# Binding an integron gene cassette protein

A loop glutamine flanked by two phenylalanines marks this site on an integron gene cassette protein from Gammaproteobacteria. The starting design, an 89-residue minibinder, meets the site with a loop and two helices.

Target sequence: MSISLFLEVEVGSSFEAVLQALDSIQVAYSDDLDKLQGYLPASNTGFGFRIVEPSEAVVAEGLEAEWRMGLLGSFHFRASGFECAWEEICRFIKRYAAVCESRFVLSFQFESIYAARFEQDLIFPDPAAP

Starting design: MKKRGYKDDFYNFFFPENLSNIEDEDKKKEIEYIIKRVEKLLKEGKNKNLIFRLLQLLSVLFAYSKEPLPDEYKEFLKLKEIYEKQIKQ

Backbone model:
């Protein structure tokens, strides 16, 4: 099965912090129109980011976030390559969290939360539950 | 359609357009999973933004599948129609 993870980021965020995080992990990308896309080099995970305007309620299921989403990212990879993809995605998330203060949630298809910043701390809940 | 809205964004892509590095069989399994999830959400009659994003994901997965997946595509069109009727005013 292929896996799609979605990163919902608080409104007011721009591509600037995303680009800094990608540059910090030496990822090549394409910046065309109102979207940003590329592949993570080790896992060949596909990624894309776009600004969401007007802002929306956070979509991740079961989350009653007080903040609104203004930037949406996605990551696509094979389930058989999960370990390598997750390592690369975690590197991006850690760099992203270091270069901005935006709140965010990373989820499996807006269902299970894999990483989040609800206030100030980056957390990685256990994503492995069946 | 001249309106700007989430319906006009239905086929809008927000990740790499080329998923050819993912086998069609892996994408088919993801499509099947999402179809079941959308069916459940539509029956519950809530989370319209979630349903919209899942339908967008389905449209991207179909667009980057080499095989047509006719049974899955018919179900997708059915779910999309139900969703669109639920959001009409």
């Amino acid at each position: 099965m292929s896996i799609s993870l979605f990163l919902e980021v608080e409104v007011g965020s721009s591509f600037e912090a995303v680009l800094q995080a990608l540059d910090s992990i030496q990822v090549a990308y394409s910046d065309d129109l109102d979207k940003l896309q590329g592949y993570l080099p080790a896992s060949n995970t596909g990624f894309g980011f776009r600004i969401v305007e007007p802002s929306e309620a956070v979509v991740a299921e079961g989350l009653e976030a007080e903040w609104r989403m203004g930037l949406l990212g996605s990551f696509h990879f094979r389930a058989s390559g999960f370990e390598c993809a997750w390592e690369e995605i975690c590197r991006f998330i850690k760099r992203y969290a270091a270069v901005c203060e935006s709140r965010f949630v990373l989820s499996f298809q807006f269902e299970s939360i894999y990483a989040a910043r609800f206030e100030q701390d980056l957390i990685f809940p256990d994503p492995a539950a069946p | 359609m001249k309106k700007r809205g989430y319906k006009d964004d239905f086929y809008n892509f927000f990740f790499p357009e080329n998923l050819s590095n993912i086998e069609d069989e892996d994408k088919k399994k993801e499509i099947e999973y999402i179809i079941k999830r959308v069916e459940k959400l539509l029956k519950e009659g809530k989370n319209k933004n979630l349903i919209f994003r899942l339908l967008q994901l389905l449209s991207v997965l179909f667009a980057y599948s080499k095989e047509p997946l006719p049974d899955e595509y018919k179900e997708f069109l059915k779910l999309k129609e139900i969703y669109e009727k639920q959001i009409k005013q």

All structures and binding outcomes here come from computation, and none has been measured. Replacements are always in the binder, and each trial is compared with the working design, the best so far.

## The binder's loop and first helix

Trial 1. What does S20P/K27L do?

Result: It is predicted to improve binding and becomes the working design. In the loop, S20 had no steady contact, whereas P20 packs on target Y39 and N44. Proline may also stiffen the loop. Helix position 27 only grazes the target with either side chain.

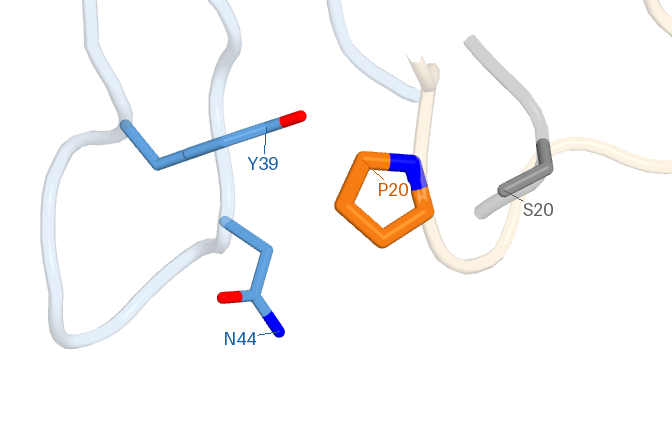
S20P beside target Y39 and N44, with the old side chain gray, the new one orange and target residues blue. These views use one predicted model apiece and draw its polar contacts as dashes; the text counts only contacts that most of the models share.

Trial 2. How does Y33F/I34Y fare in the first helix?

Result: It underperforms badly in silico. Without the hydroxyl, F33 loses the hydrogen bond to target E111, along with packing on target F108. Y34 touches target Q109 as isoleucine did, but binder E30 loses its bond there. Either replacement could be responsible.

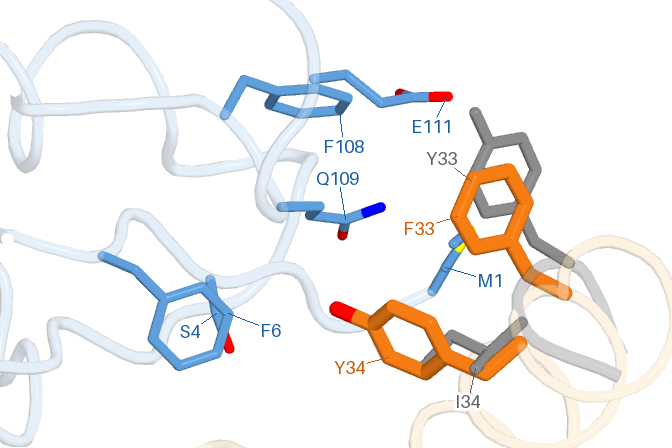
Y33F/I34Y near target F108, Q109 and E111.

Trial 3. What follows from F10D/R37L?

Result: The pair is predicted to weaken binding sharply, leaving no reliable pose. Loop residue F10 only brushed target R50. R37, in the first helix, formed salt bridges with target E61 and E111 and hydrogen bonds to the Q109 and F110 backbone. Leucine's side chain can do neither.

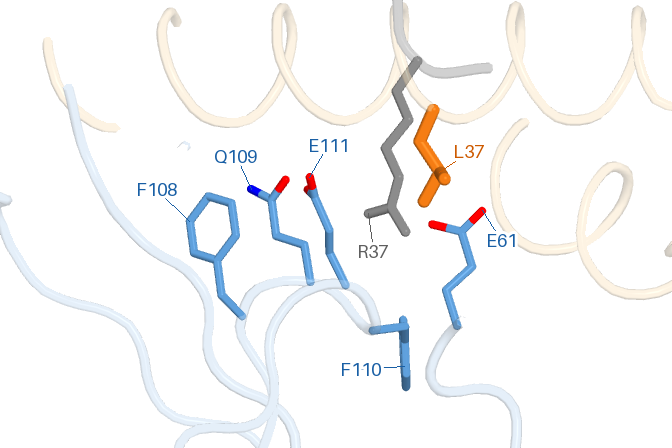
R37L overlaid near target E61, Q109, F110 and E111.

Trial 4. What about F14Y/R37Y?

Result: It comes out far behind in the prediction, with no dependable placement. Loop residue F14 lightly touched target F47, G48 and S74. Tyrosine at 37 can donate a hydrogen bond but lacks the charge that complements the target's glutamates.

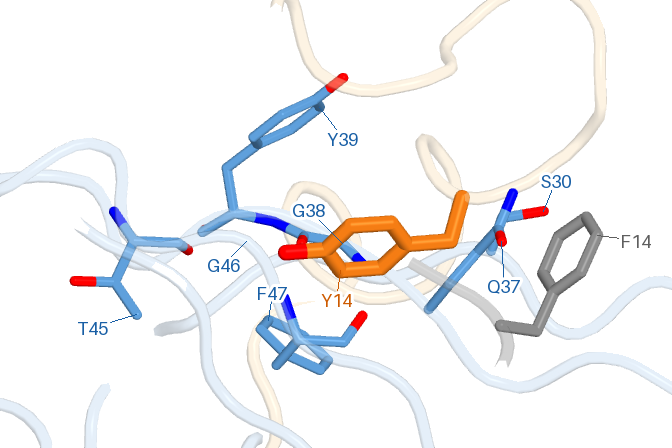
F14Y overlaid near target Q37, G46 and F47.

## Both helices and their loop neighbors

Trial 5. What does M1V/N49I change?

Result: It is about level by the score, so the working design stays. Binder position 1 makes no steady contact either way. In the second helix, I49 packs on target V59, which asparagine only grazed, without evident benefit.

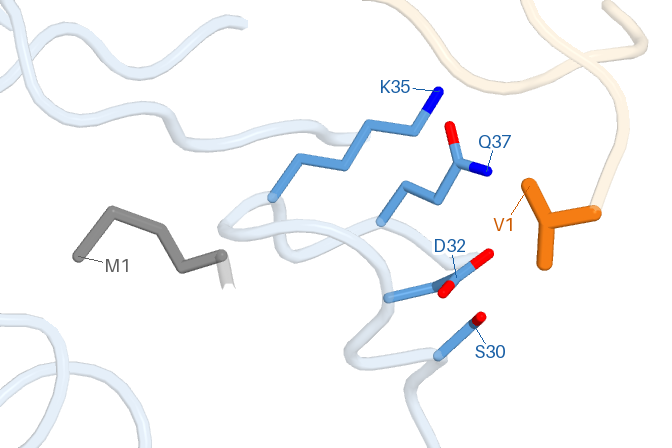
M1V with target S30, D32, K35 and Q37.

Trial 6. How does P16K/E30Y compare?

Result: It is far inferior by the score, and the pose shifts. Loop residue P16 packed on target G38, Y39 and G46, while lysine finds no steady partner. In the first helix, E30 hydrogen-bonded to target S2, S4, H76 and Q109. The bulkier tyrosine keeps a bond only to S4.

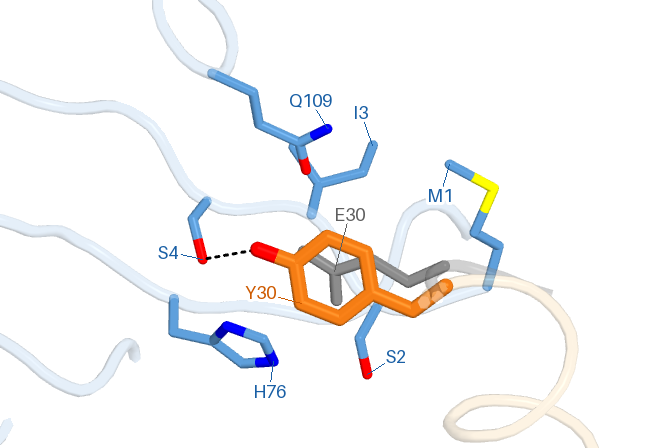
E30Y among target S2, S4, H76 and Q109.

Trial 7. What is the effect of R37H/R53W?

Result: The combination is predicted to impair binding severely, and its placement is uncertain. Histidine is shorter than R37 and mostly uncharged. In the second helix, R53 lay near like-charged target R50, but paired with target E56 and packed on V59 and F110. Tryptophan cannot preserve that salt bridge.

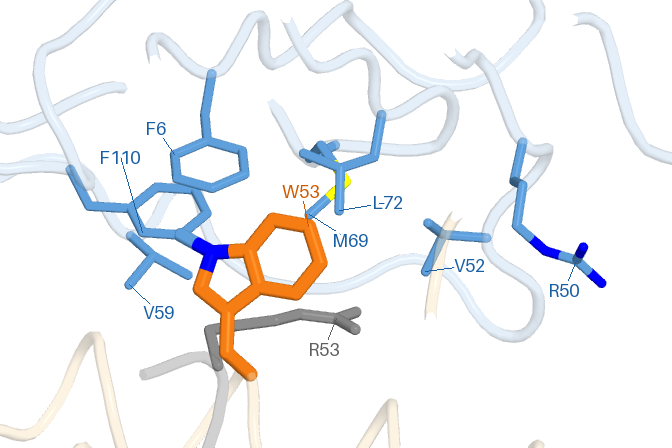
R53W near target R50, V59 and F110.

Trial 8. Where does N12L/R37T land?

Result: It lands far behind in the prediction, without a trustworthy pose. Loop residue N12 had no steady contact to lose. Suspicion therefore falls on threonine, which is neutral and probably too short to reach target E61 and E111.

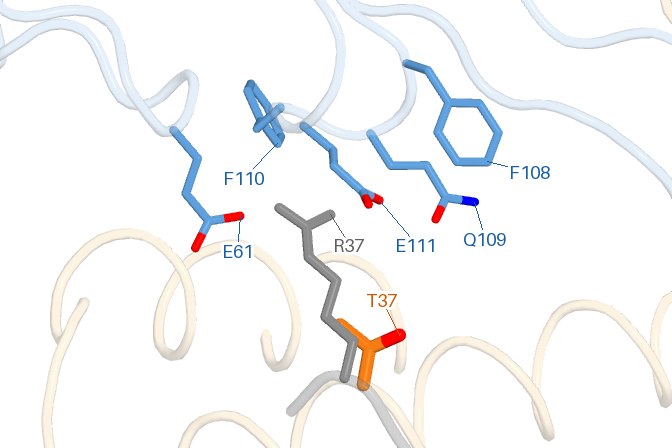
R37T overlaid near target E61 and E111.

Trial 9. What does E30R/L50F do?

Result: It underperforms heavily in silico, and no convincing complex emerges. Arginine puts a long hydrogen-bond donor where E30 was an acceptor. In the second helix, L50 packed on target V59, E61 and F110, which a rigid ring might crowd.

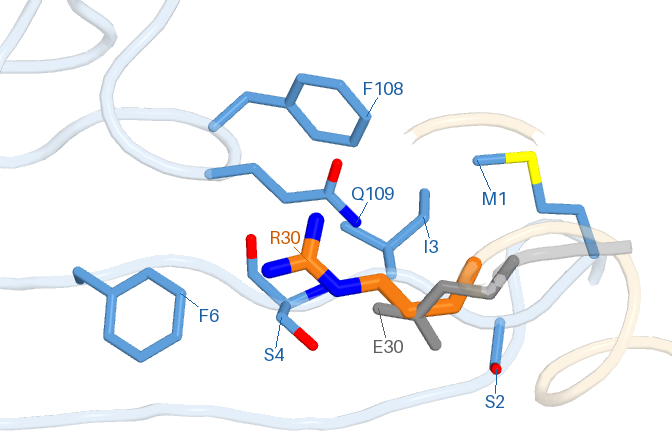
E30R overlaid near target S2, S4 and Q109.

Trial 10. How does I22W/R37V fare?

Result: It is predicted to weaken binding greatly, with the pose unresolved. Loop residue I22 fitted against target S2, H76, F77 and R78, where tryptophan may be too large. Valine also removes the charge at 37.

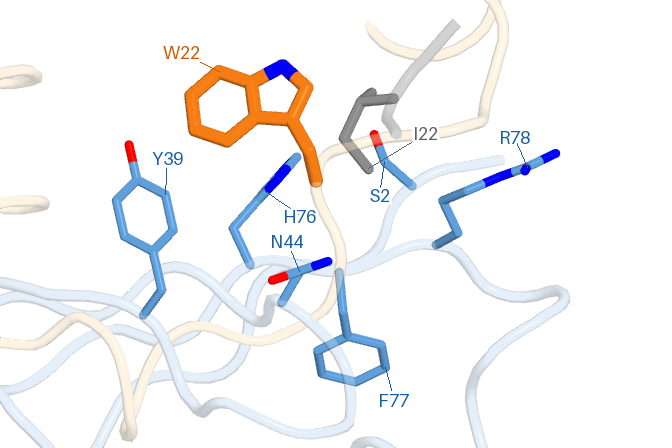
I22W overlaid near target S2, H76, F77 and R78.

Trial 11. What comes of N18E/R37Y?

Result: It is far inferior by the score and cannot be placed reliably. Loop residue N18 bonded to target Y39 through its backbone, which glutamate could also do. Losing the R37 salt bridges is the likelier cause.

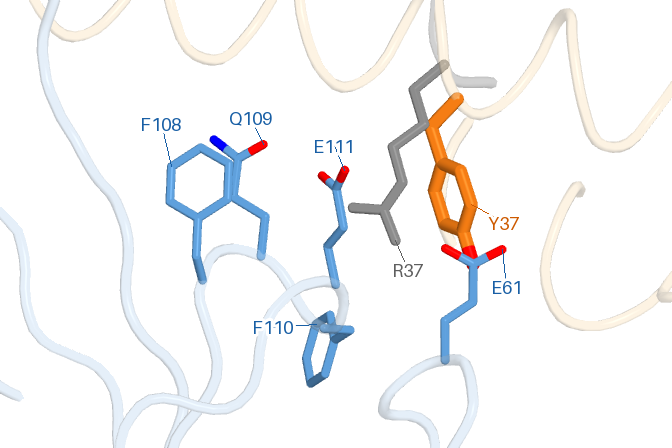
R37Y overlaid near target E61 and E111.

## The target's strands and amino terminus

Trial 12. What does F15G/E30Q do?

Result: It outperforms the working design in silico and succeeds it. Q30, similar in size to glutamate but neutral, keeps hydrogen bonds to target S2, S4 and Q109, though not H76. In the loop, G15 gives up phenylalanine's packing on target S74, F75 and H76, while binder F14 now packs on S74. Glycine may let the loop settle differently, but neither replacement is tested alone.

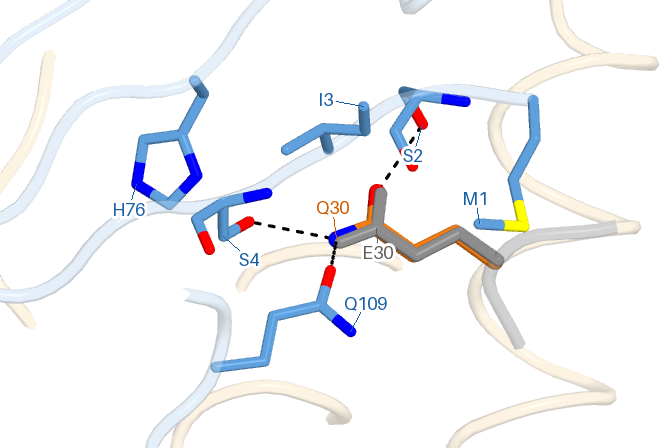
E30Q among target S2, S4, H76 and Q109.

Trial 13. How does D9Y/L50F compare?

Result: It is predicted to impair binding severely, giving no credible pose. Tyrosine cannot keep loop residue D9's salt bridge with target R50. Phenylalanine at binder position 50 may again fit poorly against target V59 and F110.

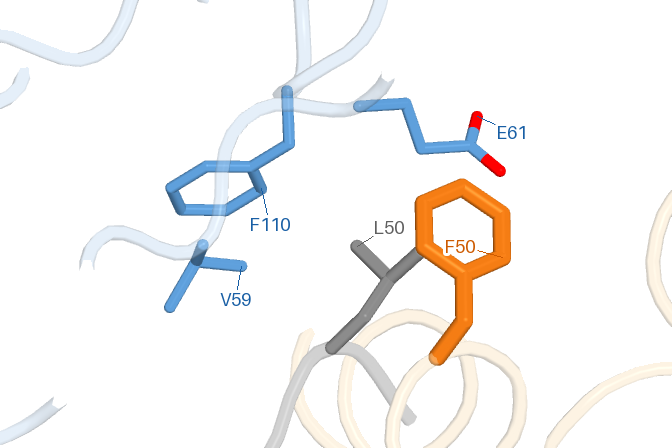
L50F overlaid near target V59, E61 and F110.

Trial 14. What follows from D26V/L54K?

Result: It comes out far behind in the prediction, and its pose is unreliable. In the first helix, D26 bonded to the backbone of target M1 and S2 and paired with target R78. Valine removes its carboxylate. Lysine adds charge in the second helix, where L54 skimmed target Q109 and F110.

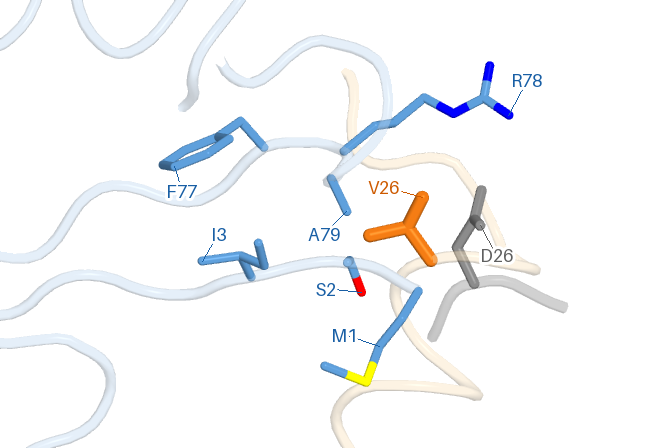
D26V overlaid near target M1, S2 and R78.

Trial 15. What is the effect of F14Y/K29E?

Result: The pair is predicted to strengthen binding and is carried forward. F14 packed on target G48, R50 and S74. Y14 instead packs on target F6 and L72, and its backbone bonds to S74 and H76. In the first helix, E29 keeps lysine's packing on target M1 and adds a bond to its backbone. Tyrosine's acceptance here points toward R37Y in trial 4, although the surrounding loop has since changed.

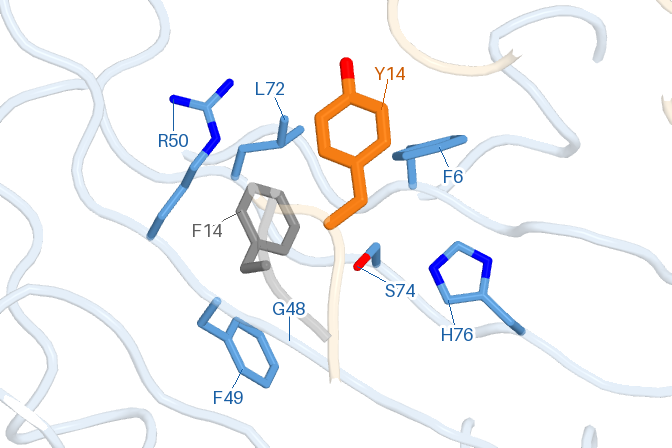
F14Y among target F6, L72, S74 and H76.

Trial 16. What does F13D/Y14F change in the loop?

Result: Predicted binding is essentially unchanged, and the working design stays. D13 trades phenylalanine's broad packing, including on target Q37, F49 and R50, for a salt bridge with target K35. F14 keeps tyrosine's contacts, suggesting that the hydroxyl is dispensable.

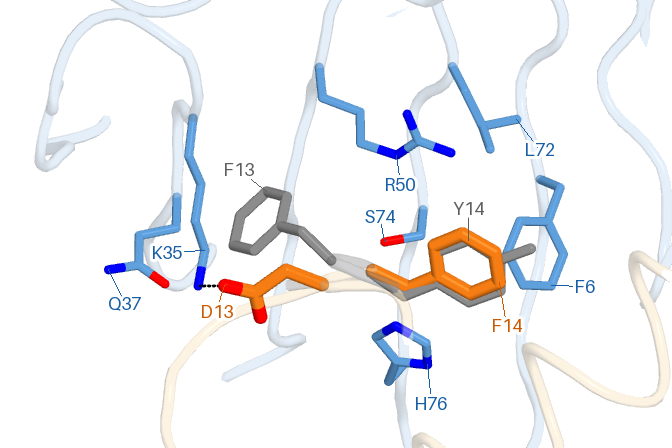
F13D/Y14F near target F6, K35, R50 and L72.

Trial 17. How does E29Y/Y33W fare?

Result: It is inferior by the score. Y29 still packs on target M1 but loses the bond to its backbone. W33 packs on target M1 and F108 but loses the bond to E111. Larger rings apparently do not repay these polar contacts.

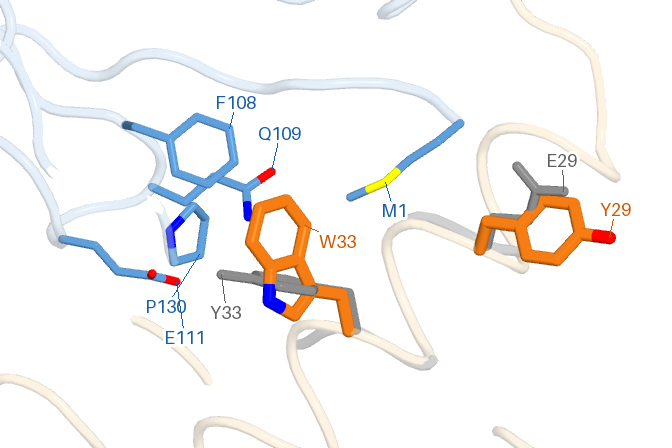
E29Y/Y33W near target M1, F108 and E111.

## What this target wants

The best design comes from trial 15. It carries F14Y/F15G/S20P/K27L/K29E/E30Q and comes out far ahead of the start in the prediction, with a confidently modelled interface.

Final design: MKKRGYKDDFYNFYGPENLPNIEDEDLKEQIEYIIKRVEKLLKEGKNKNLIFRLLQLLSVLFAYSKEPLPDEYKEFLKLKEIYEKQIKQ

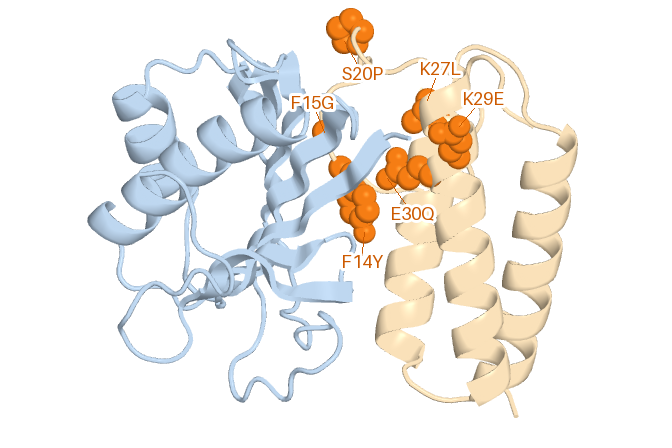
The final complex, with the target pale blue, the binder pale orange and changed side chains as orange spheres.

The predictions favor a polar face on the binder's first helix: D26 and E29 at the target's amino terminus, Q30 among target S2, S4 and Q109, Y33 bonding to target E111, and R37 bridging target E61 and E111. Every variant lacking R37 falls far behind, though each also carries another replacement.

In the binder's loop, they favor an aromatic ring at 14, glycine at 15, prolines at 16 and 20, and isoleucine at 22, while 13 tolerates phenylalanine or aspartate. In the second helix, they favor keeping L50 against target V59 and F110, and R53 beside target E56.

As far as paired replacements can show, the predictions argue against removing the charges at binder positions 9, 26, 37 and 53, placing tyrosine or arginine at 30, enlarging 22 or 50, and trading the hydrogen bonds at 29 and 33 for packing alone.